Nanobody variants against vanillate O-demethylase oxidoreductase

The target was vanillate O-demethylase oxidoreductase from Mycobacteriales: MITSPRSSRRPSPSPRQMVESFEIELRRSGRVVTVPSDRTALSAVRDVLPTAEFDCLRGECGACVAKVLEGIPDHRDTVLSERARQAGKRIILCVSRSATPRLVLDL

The starting nanobody, numbered sequentially along its chain, was: QLQLVESGGGLVQAGGSMRLSCAASGSLSGYFVGWHRQAPGKQRELVAAILNTQTYYDDSVKGRFTISRDNTKNTVYLQMNSLKVEDTAVYYCARRDLYYPSRFYWGQGTQVTVSS

Backbone model:
Amino acid sequence: MITSPRSSRRPSPSPRQMVESFEIELRRSGRVVTVPSDRTALSAVRDVLPTAEFDCLRGECGACVAKVLEGIPDHRDTVLSERARQAGKRIILCVSRSATPRLVLDL
Amino acid sequence: QLQLVESGGGLVQAGGSMRLSCAASGSLSGYFVGWHRQAPGKQRELVAAILNTQTYYDDSVKGRFTISRDNTKNTVYLQMNSLKVEDTAVYYCARRDLYYPSRFYWGQGTQVTVSS
């Protein structure tokens, strides 16, 4: 017996779009921030860590790189090698997002 | 078009173990693949995911569930240990589209029922 799967060309509505909004746990600082769909991860992190580094803000220079301890990034940069993107150990905070509801960063 | 078929669900006692399989009609190598679950009256939630060598687990299953992939069989597994009644749900396998990252290919789901 096959029940109708929830997969479809029109995904089921959700009150919260976890893929577009996600949480970042900052492991060293013990802080947690929410990155809404209309803000960059870097912007959200800087709300609680004003010392977080950046430069170009275009995903081209690597100054806003962070080490990923848990979770899977959704890469949108042009700085990391393809191998590094596939390894998922680093994220360019000014442009990249998360493929999972939560990331844990070494910050 | 990619097809995903889940199997391995059923009835199990609390504290028990179960292994789910997600067989794909095409390659899963290099793709984001997730196990989601939906309990009655609840929203579907991602419980585990794999992309290349990276894995993700929801906090409610961390330490108890393990996702793995066998690329030679185009199959992703979810090993579920120390099962709790609250793990009762329909479990769905999903692969993210390469070109349209908000689009997923979904399986039909497999029921997991954990009895006390």

Every structure and binding outcome here was computed, and none was measured.

The first step made Ile50Asp/Arg96Ile, and its effect on predicted binding was to weaken it severely. The binder's Arg96, in CDR3, had formed a salt bridge with target Asp74, whereas Ile50 in CDR2 had no regular partner. The variant could not be placed reliably. Losing the charge pair was a plausible cause, though the new aspartate may have contributed. The starting design remained the reference.

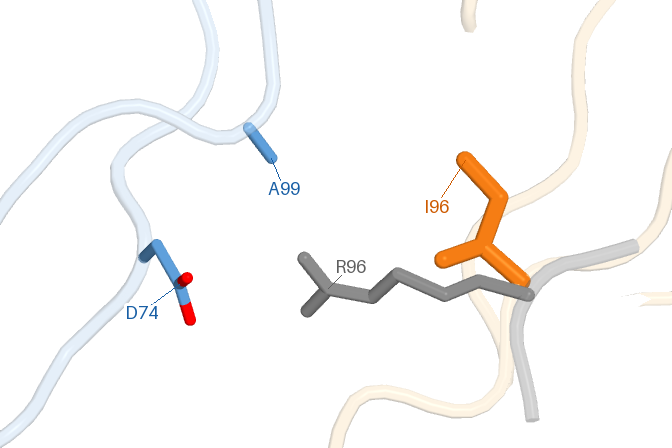
Arg96Ile overlaid on the reference pose, with the old side chain gray, the new one orange, and target Asp74 and Ala99 blue. Here and below, any dashes link polar atoms that lie close in one sampled model; the discussion ignores those that don't recur across predictions.

The binder bearing Asn52His/Gln54His/Tyr56Leu was predicted to engage the target far less tightly than the reference. In CDR2, Asn52 had grazed target Gln86, Gln54 had rested against Ile72, Ala87 and Gly88, and Tyr56 had covered Ile72, Thr100 and Pro101. No convincing complex emerged, perhaps because leucine could not span the loop surface covered by the aromatic ring.

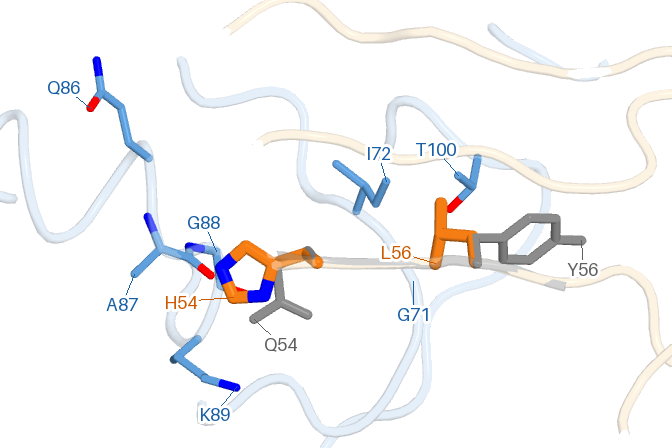
Gln54His/Tyr56Leu overlaid on the reference pose, near target Ile72, Ala87, Gly88 and Thr100.

The computed outcome for Ile50Arg/Asn52Arg/Gln54Leu was a gain, and this variant became the reference. The binder shifted, with Arg52 now lying against target Gln86 and Leu54 against Ile72 and Ala87, while Arg50 found no consistent partner. Longer reach at 52 or a more hydrophobic side chain at 54 could have helped, but the contributions were not separable.

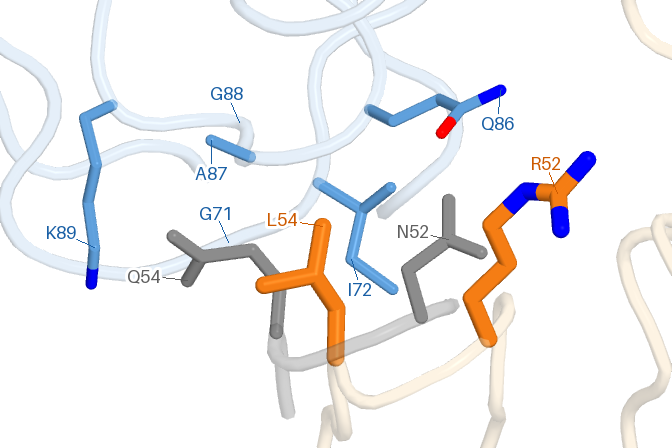
Asn52Arg/Gln54Leu beside target Ile72, Gln86, Ala87 and Gly88.

With Arg96Tyr/Ser102Tyr/Phe104Leu, modelled binding deteriorated sharply versus the reference. Of these CDR3 residues, only Arg96 had held a steady contact, its salt bridge to target Asp74. Tyrosine could not supply that charge, which may explain why the variant had no dependable binding mode.

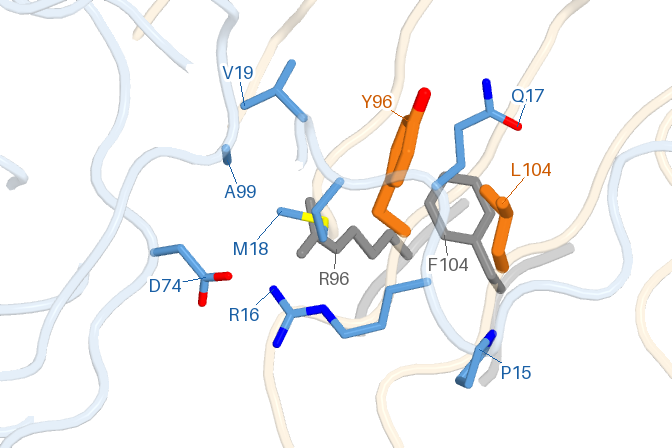
Arg96Tyr/Phe104Leu with target Pro15 through Val19, Asp74 and Ala99.

What Leu54Tyr/Arg96Leu/Pro101Leu did to predicted binding was weaken it greatly. The binder's Pro101 had made no lasting contact, but Leu54 had sat against target Ile72 and Ala87, and Arg96 had paired with Asp74. The new arrangement was uncertain, leaving both the added bulk at 54 and the missing charge at 96 as suspects.

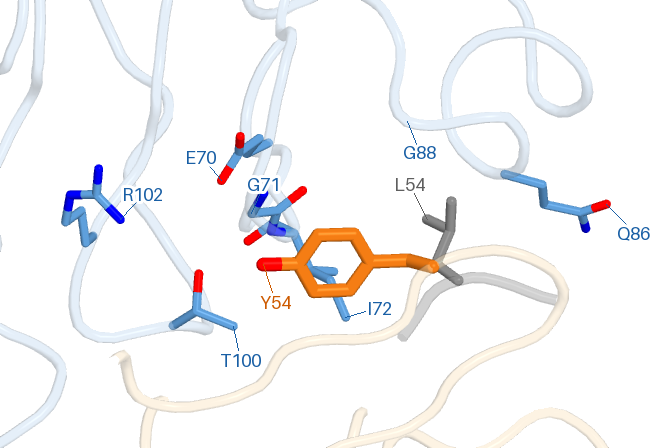
Leu54Tyr superposed on the reference pose, near target Ile72, Gln86 and Gly88.

The binder carrying Pro101Gly/Phe104Lys was expected to hold the target more tightly, and it became the reference. Neither CDR3 position had made a steady contact before. Afterwards Gly101 still made none and Lys104 only brushed target Arg16, but the pose moved and binder Tyr99 settled against target Arg76. Replacing a rigid proline with glycine may have let the loop rearrange, making the benefit indirect.

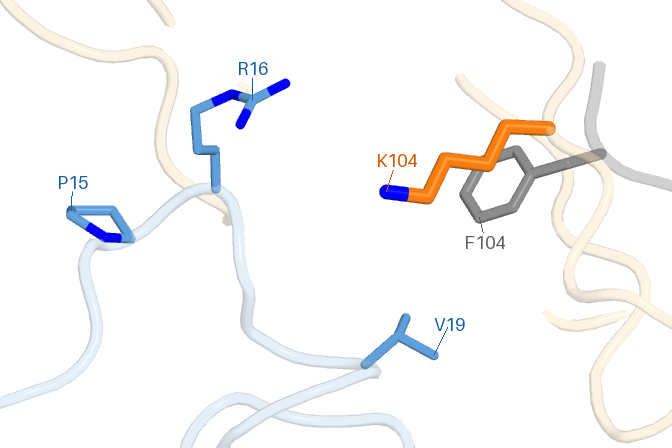
Phe104Lys beside target Pro15, Arg16 and Val19.

Against this reference, the predicted outcome for Thr53His/Leu98Asn was a loss. Binder position 53 had no regular partner with either side chain. Leu98, however, had leaned on target Asp74 and Ala99, and the shorter, polar asparagine did not. The binder shifted and its Tyr99 left target Arg76, so poorer CDR3 packing seemed the likelier cause.

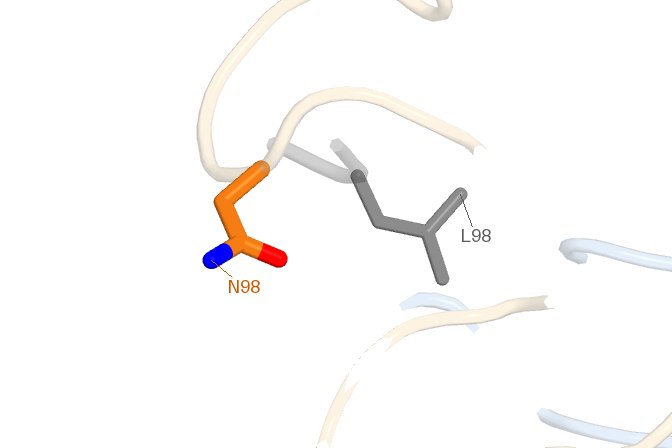
Leu98Asn with the old binder laid onto the new pose and no target residue close enough to draw.

On making Leu54Gly alone, computed binding fell far below that of the reference. In the reference pose, Leu54 had contacted target Ile72, Ala87 and Gly88, and without its side chain the binder could not be positioned with confidence. This suggested that the patch needed filling, although glycine may also have loosened CDR2.

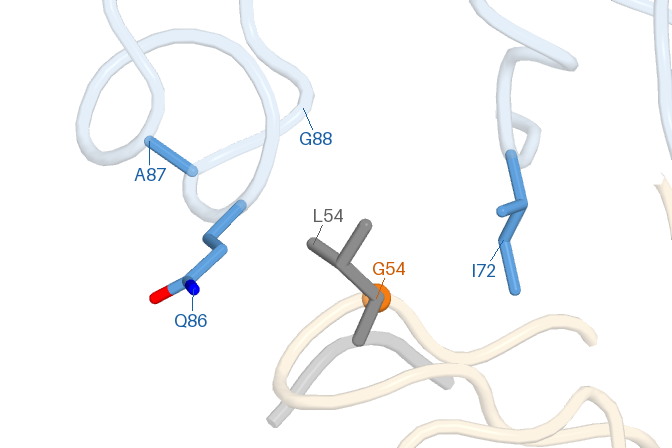
Leu54Gly overlaid on the reference pose, facing target Ile72, Gln86, Ala87 and Gly88.

The effect of Leu54Ile was to weaken predicted binding. Isoleucine kept the contacts with target Ile72 and Ala87 but lost Gly88. As the pose changed, binder Arg96 gained a salt bridge to target Glu20, while binder Tyr99 parted from Arg76. Since the two side chains have the same size, branching next to the backbone probably fitted less well.

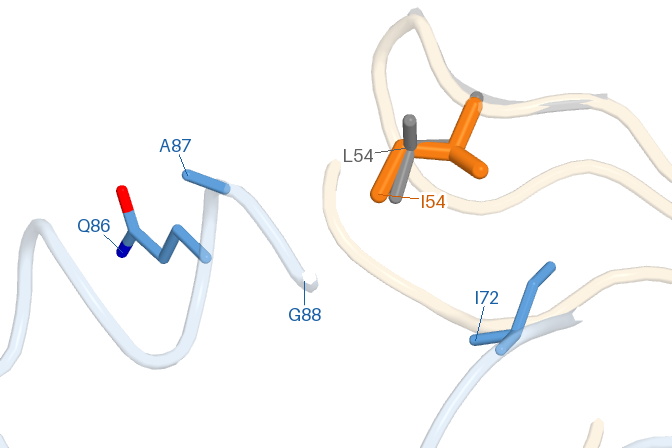
Leu54Ile near target Ile72, Ala87 and Gly88, with the old binder laid onto the new pose.

The binder with Tyr56Leu/Arg96Ile was modelled as engaging much less tightly than the reference. Tyr56 had lain across target Ile72, Thr100 and Pro101. By this stage Arg96 was touching target Met18 and hydrogen bonding to the backbone of Ala99, a bond that an isoleucine side chain cannot make. No trustworthy pose resulted, and either mutation could have been responsible.

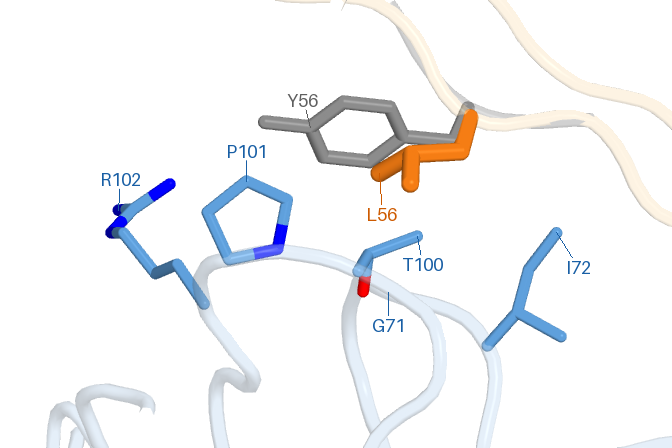
Tyr56Leu superposed on the reference pose, with target Ile72, Thr100 and Pro101.

For Leu54Val/Leu98Tyr/Tyr99Gly, the computed result was a large loss against the reference. All three binder residues had been in contact: Leu54 with target Ile72, Ala87 and Gly88, Leu98 with Asp74 and Ala99, and Tyr99 with Arg76. The variant's placement was unresolved. A poor fit of the short, branched valine would agree with the isoleucine result, but the CDR3 mutations confounded that reading.

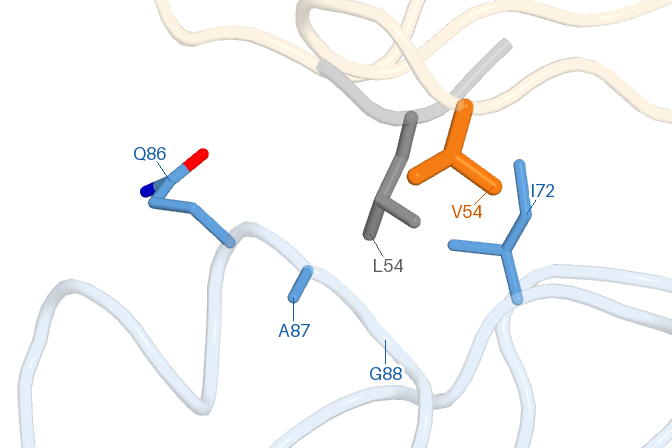
Leu54Val with target Ile72, Gln86, Ala87 and Gly88.

With Lys104Tyr, predicted binding improved, and the variant became the reference. Lysine had just reached target Arg16, and tyrosine skimmed both Arg16 and Gln17. The pose shifted, and binder Tyr99 lost its contact with target Arg76, which therefore looked dispensable. Removing a positive charge near an arginine may have helped, since such light contacts explained little by themselves.

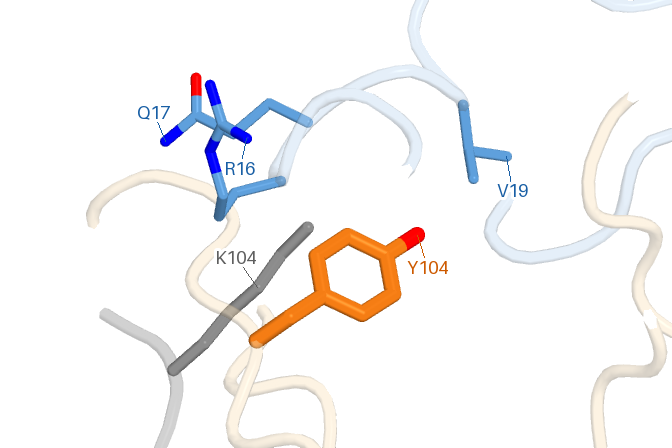
Lys104Tyr beside target Arg16, Gln17 and Val19.

Introducing Leu51Val/Leu54Trp/Gly101Thr greatly weakened modelled binding. Both binder leucines had rested on target Ile72, with Leu54 also on Ala87, while Gly101 had only grazed Gln17. There was no reliable complex to inspect. Shrinking one leucine and enlarging the other might have spoiled the fit around Ile72, and threonine might have constrained CDR3.

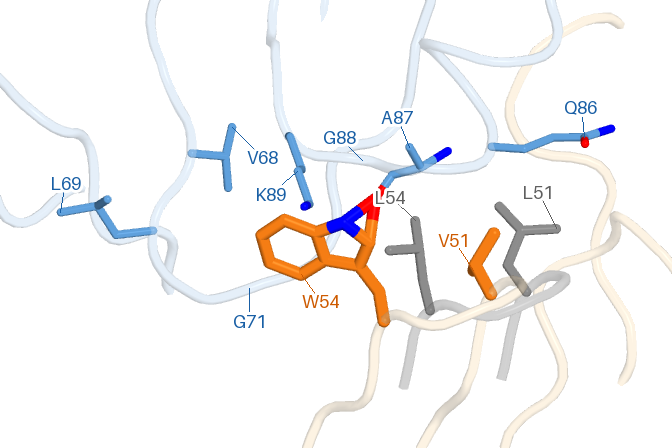
Leu51Val/Leu54Trp near target Gly71, Gln86, Ala87 and Gly88.

The binder bearing Leu51His/Leu54Gln was predicted to grip less tightly than the reference. In a shifted pose, His51 still met target Ile72, and Gln54 kept the leucine's contacts with Ile72 and Ala87 while adding a hydrogen bond to the backbone of Gln86. That bond apparently did not offset the cost of putting two more polar side chains against an isoleucine.

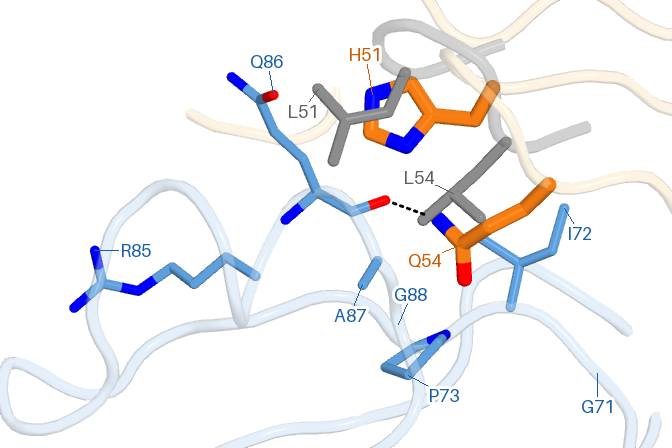
Leu51His/Leu54Gln with target Ile72, Gln86 and Ala87.

Compared with the reference, the expected binding outcome for Tyr56Arg/Tyr99Leu/Tyr104Phe was a heavy loss. Binder Tyr99 had made only glancing contact with target Asp74 and His75, as had Tyr104 with Arg16 and Gln17, whereas Tyr56 had been seated on Ile72, Thr100 and Pro101. Exchanging that ring for a flexible, charged chain was the likeliest reason that no clear pose emerged, though it was not tested alone.

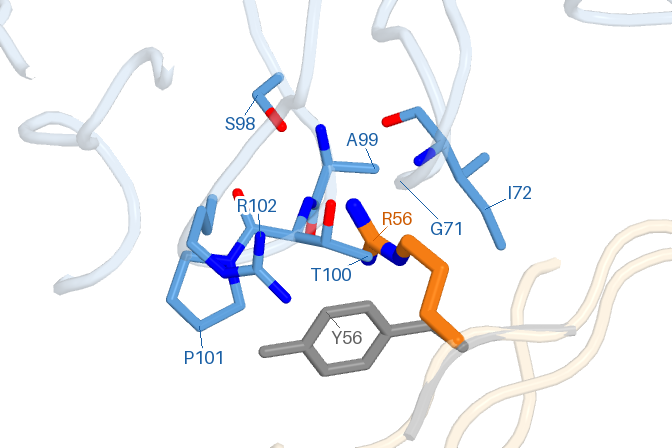
Tyr56Arg overlaid on the reference pose, near target Ile72, Thr100, Pro101 and Arg102.

With Leu51Gln, computed binding deteriorated versus the reference. Leucine had pressed against target Ile72, but glutamine scarcely reached it and the binder moved. As a single mutation, this was the most direct evidence that position 51 benefited from a hydrophobic side chain.

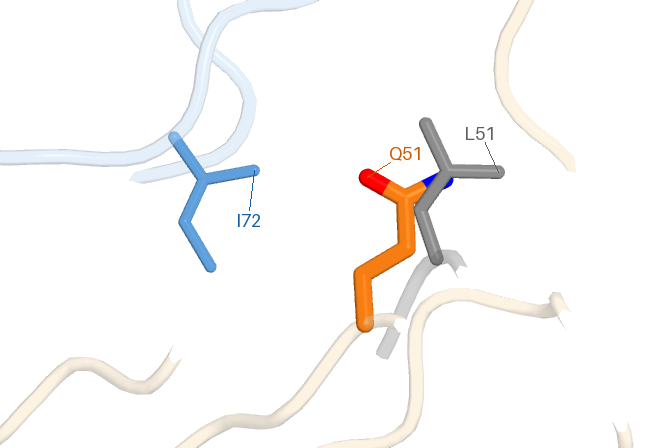
Leu51Gln beside target Ile72.

What Arg52Asn/Leu54Gln/Tyr99Gly did to predicted binding was strengthen it, and the mutations were kept. The pose shifted, and Asn52 only brushed target Gln86, where arginine had packed. Gln54 retained target Ile72 and Ala87, added Gly88, and hydrogen bonded to the Gln86 backbone, this time with binder Leu51 intact. Gly99 traded the tyrosine's marginal contacts for a hydrogen bond from its own backbone to target Asp74. The new bonds plausibly outweighed the lost packing, but no one mutation could be credited.

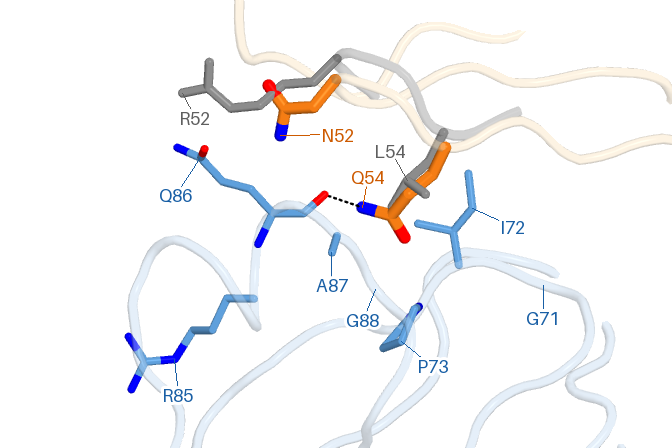
Arg52Asn/Leu54Gln with target Ile72, Gln86, Ala87 and Gly88.

That variant was the best overall, with far better predicted binding than the start and a confidently modelled interface. Positions 52 and 54 had returned to their starting residues, leaving Ile50Arg/Tyr99Gly/Pro101Gly/Phe104Tyr as the net difference.

Its sequence was: QLQLVESGGGLVQAGGSMRLSCAASGSLSGYFVGWHRQAPGKQRELVAARLNTQTYYDDSVKGRFTISRDNTKNTVYLQMNSLKVEDTAVYYCARRDLGYGSRYYWGQGTQVTVSS

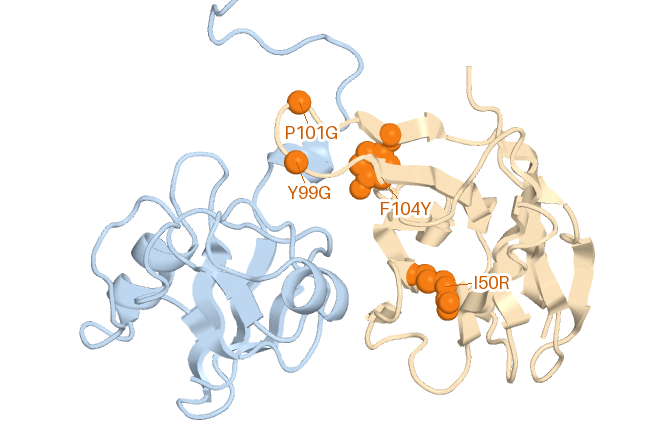
The final complex, with the target pale blue, the binder pale orange, and side chains that differ from the start as orange spheres.

Taken together, the predictions favored a binder that covered target Ile72 and the loop from Ala99 to Pro101 with hydrophobic and aromatic side chains. Binder Phe32, Leu51 and Tyr56 converged on Ile72, and framework Leu46 joined Tyr56 on Thr100 and Pro101. Binder position 54 did best with leucine or glutamine, both of moderate size and unbranched near the backbone, with glutamine also able to bond to the target's main chain. Framework Asp59 and Lys62 formed salt bridges with target Arg102 and Glu70, respectively, although each also lay near a like charge. Like Phe32 and Leu46, they were never varied.

In CDR3, the models preferred arginine at 96 to bond to the backbone of target Ala99, leucine at 98 to lie against Asp74 and Ala99, and tyrosine over lysine at 104, near target Arg16. Glycines at binder 99 and 101 belonged to favorable combinations, the former bonding to Asp74. The predictions argued against polar residues at 51 and against glycine, beta-branched or aromatic residues at 54, with single mutations supporting this only for Gln51, Gly54 and Ile54. They also favored leaving Tyr56 and Arg96 alone: neither was mutated by itself, but every variant lacking either was predicted to bind far worse.